User: What chemical problem does this site on a bacterial HTH cro/C1-type domain-containing protein pose for a nanobody?

Target: MNITPIRNEKDYQNALNRLELIFDAKKGTEQGDELEILSILIDQYENENFPIGMPDPIEAIKFRMEQMGMKQKDLATVIGFNSRVSEILSKKRKLTLDMIRKLNTTLHIPTDVLVQDY

Starting nanobody: QVQLVESGGGLAKPGGSLRLSCVATGTIFDRYIMGWYRQAPGKDRELVAEITSDGRIGYADSVKGRFTISRDDAKNAVYLQMSDLKSEDTAVYYCNILLFPTPRRPGPLTNYWGQGTRVTVSS

Here is the predicted structure of the unmutated complex.
Amino acid sequence: MNITPIRNEKDYQNALNRLELIFDAKKGTEQGDELEILSILIDQYENENFPIGMPDPIEAIKFRMEQMGMKQKDLATVIGFNSRVSEILSKKRKLTLDMIRKLNTTLHIPTDVLVQDY
Amino acid sequence: QVQLVESGGGLAKPGGSLRLSCVATGTIFDRYIMGWYRQAPGKDRELVAEITSDGRIGYADSVKGRFTISRDDAKNAVYLQMSDLKSEDTAVYYCNILLFPTPRRPGPLTNYWGQGTRVTVSS
């Protein structure tokens, strides 16, 4: 049994291909043990790299802006200059704590959504 | 999964009052924004008033001081008390709930809309 960490997309795809090949392995066999361990490694990689369910903060901001009929210039009066708003919405600039507070107050987005990693 | 039922629309004279109600049924999450939007003929839908699950309130500038939003948590209901009505308040009013995911209940942001209730303000 030759098991290696999953560090990147290539390792991940190789792991998925291997899983497909041994999917039917019986419990208690060498391949059955491999299947169990491989599944754990794949789950860990997916949870770290493809977290299910929490939207990234920028998508939440865009969603609320659209819902409220807010343009980028309107958001600029809330958090800064137009050029900084564009950089924020394109993910070229990270949200600061001050911006998070203003977005929570104005757009009513929960702060724990706004602090999510992206 | 969430159904919204509006009521309370109708005809009013300028300066009059109406009270809109919206009751939500189904699975209600602990993180949401409920509120009212309106759409007049030939115009885009606009936010009128909203209230968050933790009680924060927002109003459109055009209705501040005239409209009041409130919430009844026991009934999962929100109300819009409209006072000093003007002809420009004429629109179809829609109830909305926006559900935010949590770590215990992940998922996308989810919007639900009611079918709308008409408010007409004319002399």

Advisor: Its helices and loops mix greasy side chains (F63, M68, I109, P110) with polar and charged ones (R64, Q67, H108, D112). A binder must cover the first kind while giving the second suitable partners. Every structure and binding outcome here is computed, not measured. Numbering is sequential along each chain, with no antibody scheme.

User: Is R31V, in CDR1, an upgrade over the starting reference?

Advisor: No, it is a predicted sideways move and is not kept. Arginine packs on target P110 and forms a salt bridge with D112; valine makes no steady contact. The pose shifts and binder I33 loses its packing, but binder Y32 now meets target H108 and P110, perhaps compensating.

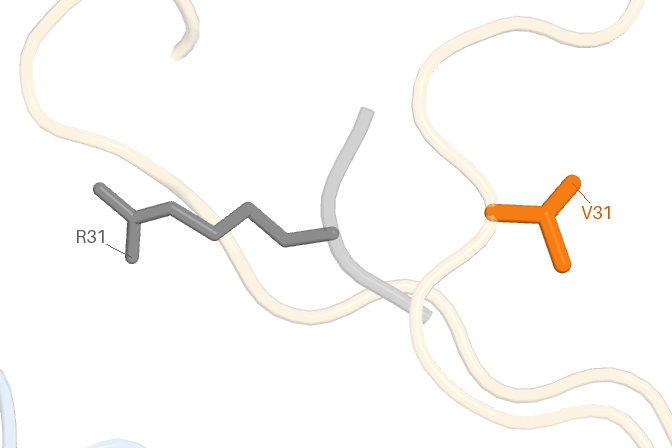
R31V, with the old binder overlaid on the new pose: old side chains are gray, new ones orange and target residues blue, though none is close enough here. The close-ups each come from a single predicted structure, whose polar contacts are dashed; the discussion ignores those that don't recur across predictions.

User: True or false: P108F, in CDR3, would cost some binding.

Advisor: True, binding is predicted to fall. Neither residue steadily touches the target, but the pose shifts, binder P106 and G107 leave target G53, and binder P101 leaves target M54. Proline's rigid ring may hold this loop in shape.

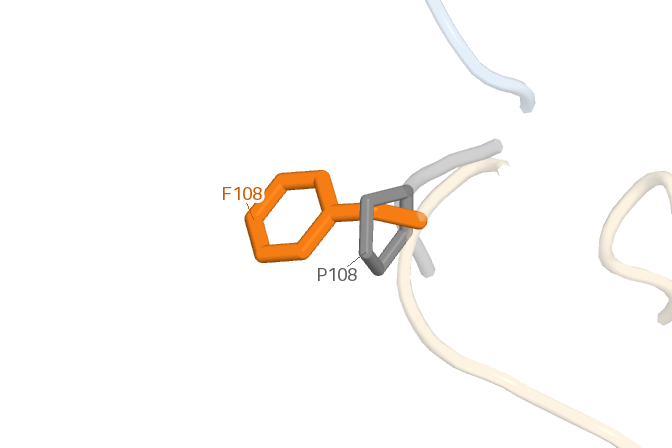
P108F, with the old binder overlaid on the new pose and no target residue nearby.

User: Is the CDR3 variant T110E predicted to be the better binder?

Advisor: Yes, predicted better, and it becomes the reference. Neither threonine nor glutamate makes steady target contact. Binder R56 takes over from E50 in packing on target H108, and binder N111 loses its hydrogen bond to target Q67. These contacts do not explain the gain.

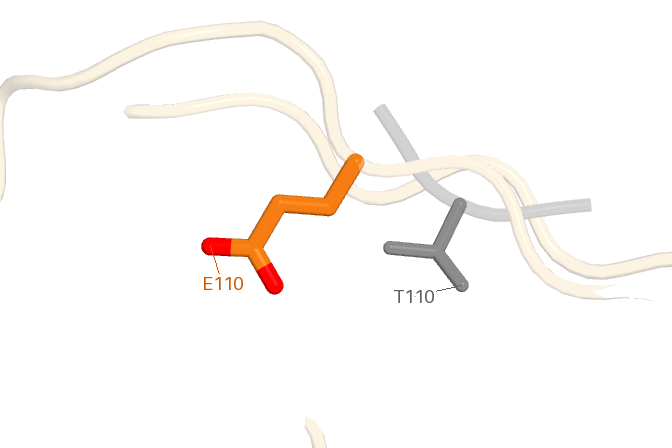
T110E, with no target residue close enough to draw.

User: How does G107N, in CDR3, affect affinity?

Advisor: Predicted affinity drops sharply. In the reference, glycine grazes the target loop from I52 to P55, while asparagine has no steady contact. The binder's loop may need glycine's small size or backbone freedom.

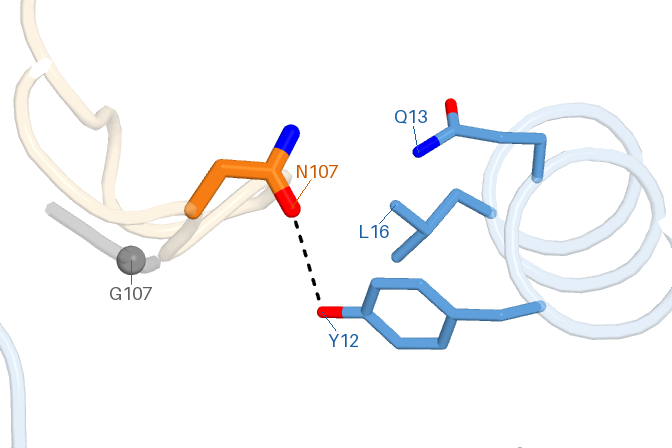
G107N near target Y12, Q13 and L16, with the old binder overlaid on the new pose.

User: Does I33L, in CDR1, help or hurt?

Advisor: It hurts badly in the prediction. Both isomers pack on target R64 and H108, though binder E50 replaces R56 against H108. The contacts hardly explain so large a loss; isoleucine's branching may simply fit better.

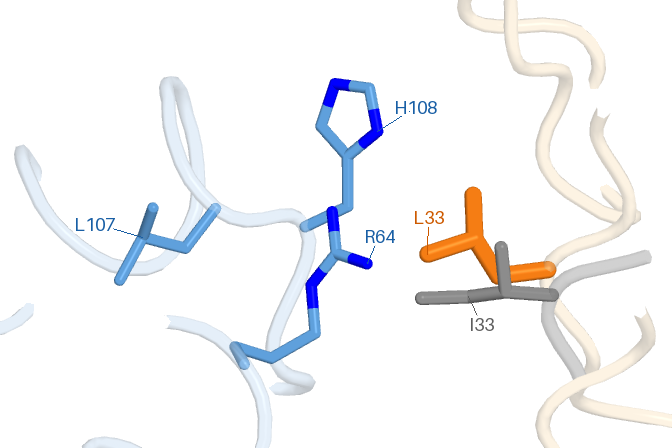
I33L beside target R64, L107 and H108.

User: Is G107V an upgrade over the reference?

Advisor: No, it is a large predicted downgrade. The pose shifts, and valine brushes target Y12 and F50 instead of the I52 to P55 loop, although binder N111 regains its bond to target Q67. Polar and greasy replacements both fare poorly, suggesting that a side chain is unwelcome here.

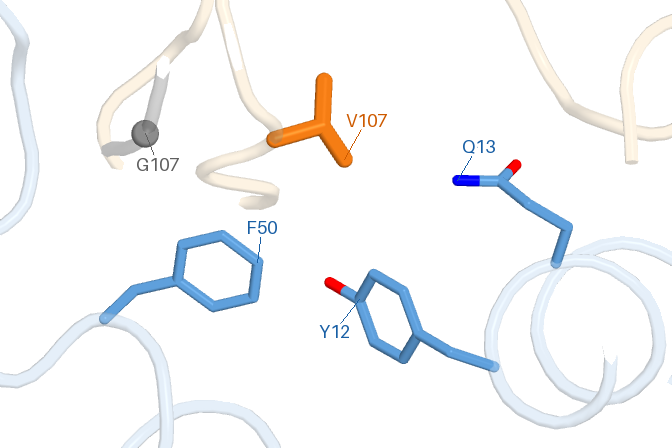
G107V near target Y12, Q13 and F50, with the old binder overlaid on the new pose.

User: True or false: L109R, in CDR3, would weaken binding.

Advisor: True, much of the predicted binding is lost. Leucine rests on target P55, A60 and F63, whereas arginine only skims P55 in a different pose. This nonpolar patch probably cannot accommodate a long, charged side chain.

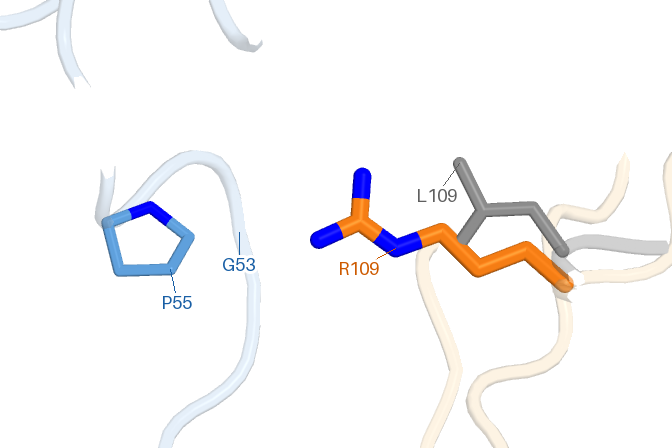
L109R near target G53 and P55, with the old binder overlaid on the new pose.

User: Is the CDR2 variant E50Y expected to bind better?

Advisor: No, it is predicted to be worse. Glutamate forms a salt bridge with target R64 and a hydrogen bond with H108. Tyrosine, in a different pose, lies against target F23 and D24 and hydrogen-bonds to D24. The acid likely helps anchor the original arrangement.

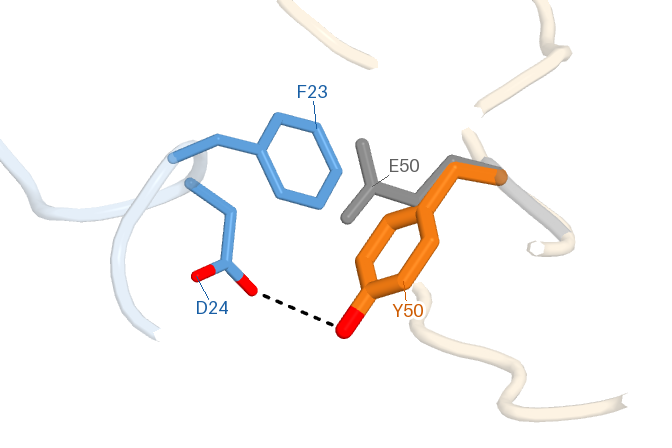
E50Y near target F23 and D24, with the old binder overlaid on the new pose.

User: What effect does I33D have on affinity?

Advisor: Computed affinity decreases greatly. Isoleucine's packing on target R64 and H108 dwindles to a faint touch on H108, and the pose shifts. Aspartate forms no salt bridge with R64, so this spot seems to call for a fitted nonpolar surface.

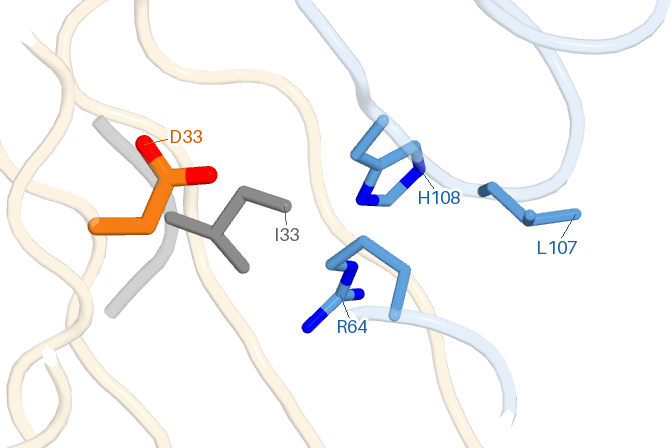
I33D beside target R64, L107 and H108.

User: Does F100Y, in CDR3, help or hurt?

Advisor: It is predicted to hurt a great deal. Both rings pack on target I109 and P110. However, binder Y37 loses its hydrogen bond to target Q67 as N111 gains one, and binder R56 stops packing on target H108. The added hydroxyl may be hard to house in these greasy surroundings.

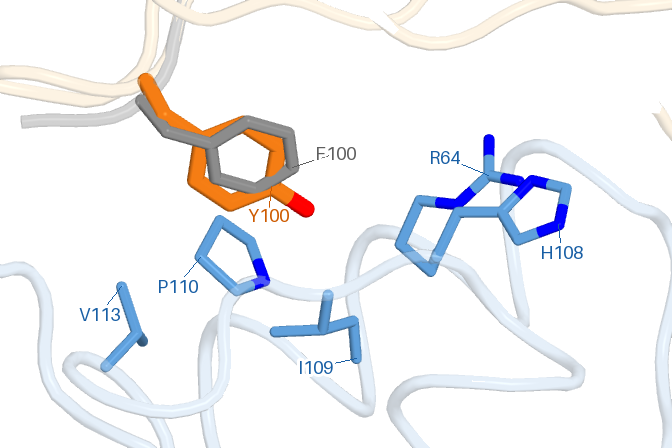
F100Y among target R64, H108, I109, P110 and V113.

User: Is I33V an upgrade?

Advisor: No, it is a steep downgrade in predicted binding. Valine, one carbon shorter, scarcely reaches target R64 and H108, and binder E50 again displaces R56 from packing on H108. New packing of binder P103 on target D112 does not rescue it. Taken with leucine and aspartate, this suggests that both length and shape matter.

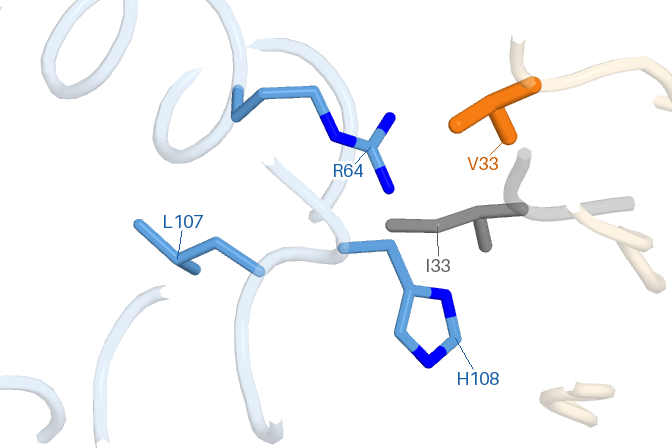
I33V beside target R64, L107 and H108.

User: True or false: F100G would sacrifice some binding.

Advisor: True, the predicted loss is large. The ring that covers target I109 and P110 is gone, and the variant cannot be placed reliably, so its contacts are unknown. Alongside tyrosine, this points to a need for a bulky, wholly nonpolar side chain.

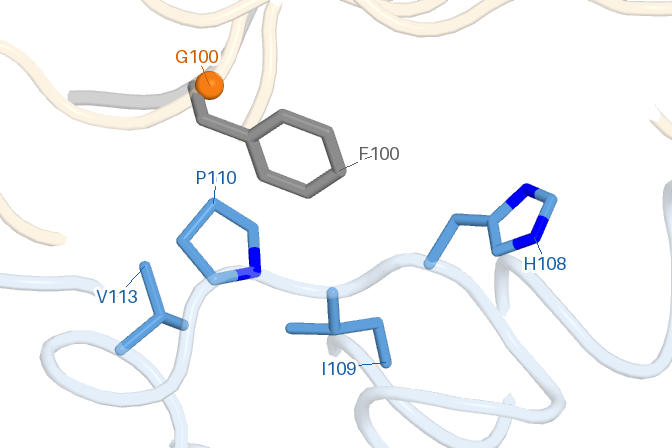
F100G laid onto the earlier design's pose, near target H108, I109, P110 and V113.

User: Is the CDR3 candidate N111V predicted to bind better?

Advisor: No, predicted worse. Asparagine and valine both pack on target F63, so the contacts leave the loss unexplained. A polar amide may better suit the edge near target Q67.

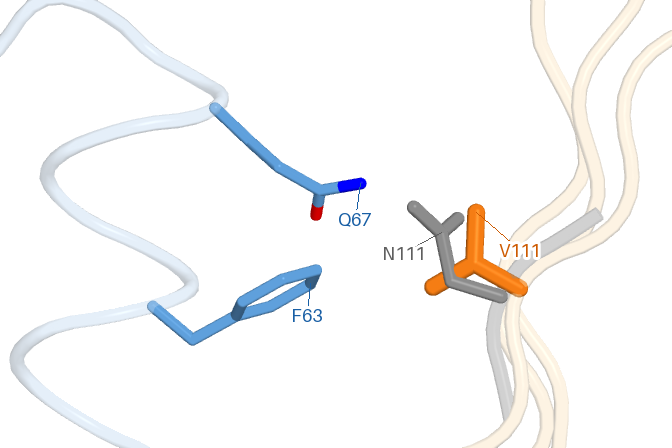
N111V beside target F63 and Q67.

User: Evaluate the effect of N96S, in CDR3, on affinity.

Advisor: Modelled affinity decreases. Asparagine hydrogen-bonds to target Q67, while serine makes no steady contact, probably because it is too short.

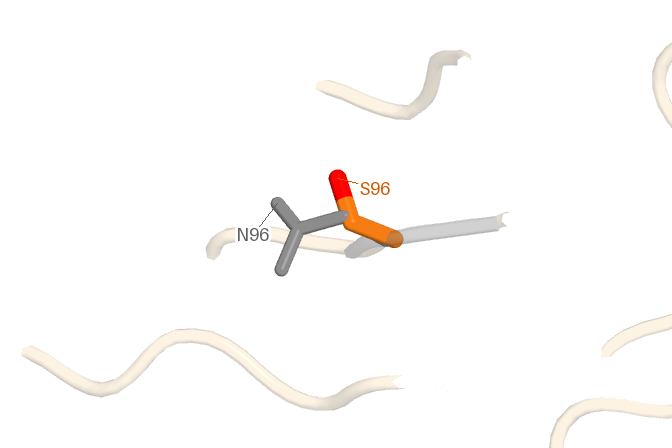
N96S, with the old binder overlaid on the new pose and no target residue nearby.

User: Does R31Q help or hurt?

Advisor: It helps predicted binding and becomes the reference. Glutamine keeps the packing on target P110 and trades the D112 salt bridge for a hydrogen bond, while binder P103 gains packing on D112. Since valine was also tolerated, the charge seems dispensable, and glutamine may have the edge by preserving contact.

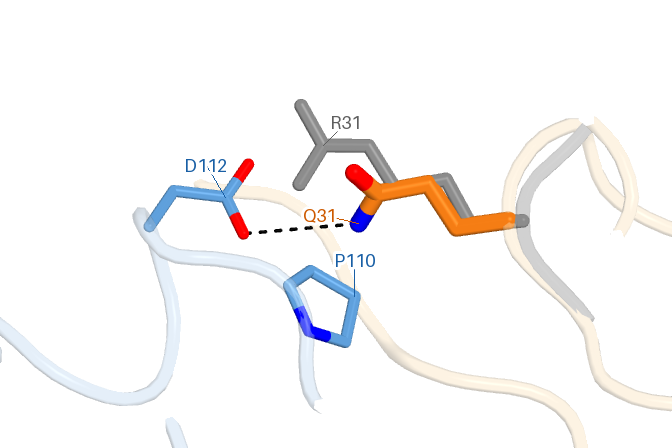
R31Q beside target P110 and D112.

User: Which candidate is best overall?

Advisor: The one carrying T110E and R31Q. It is predicted to bind far better than the start, with a confidently modelled interface.

Final nanobody: QVQLVESGGGLAKPGGSLRLSCVATGTIFDQYIMGWYRQAPGKDRELVAEITSDGRIGYADSVKGRFTISRDDAKNAVYLQMSDLKSEDTAVYYCNILLFPTPRRPGPLENYWGQGTRVTVSS

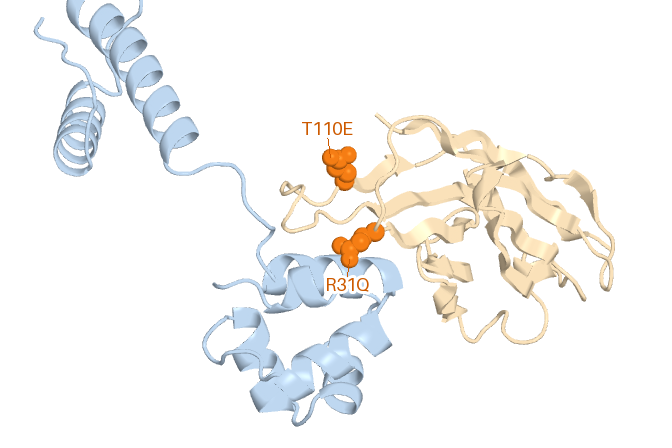
The final complex, with the target pale blue, the binder pale orange and the changed side chains as orange spheres.

User: What does this target want from a binder?

Advisor: The predictions favor closely fitted nonpolar side chains: binder I33 against target R64 and H108, F100 against I109, P110 and V113, and L109 against P55, A60 and F63.

Around these, they favor an acid at binder position 50 for target R64 and H108, and glutamine at 31 for D112. Binder Y37 and R56 hydrogen-bond to target Q67 and N104, though neither is varied. Asparagine is preferred at binder 96 and 111, even though N96 shows no steady contact in the final model.

In CDR3, they favor G107, whose backbone bonds to target G53 in the final model, with P108 apparently supporting the loop and E110 helping for unclear reasons. They disfavor a side chain at 107, charge at 33 or 109, bulky aromatics at 50 or 108, removal of the F100 ring, and even conservative changes at 33 and 100.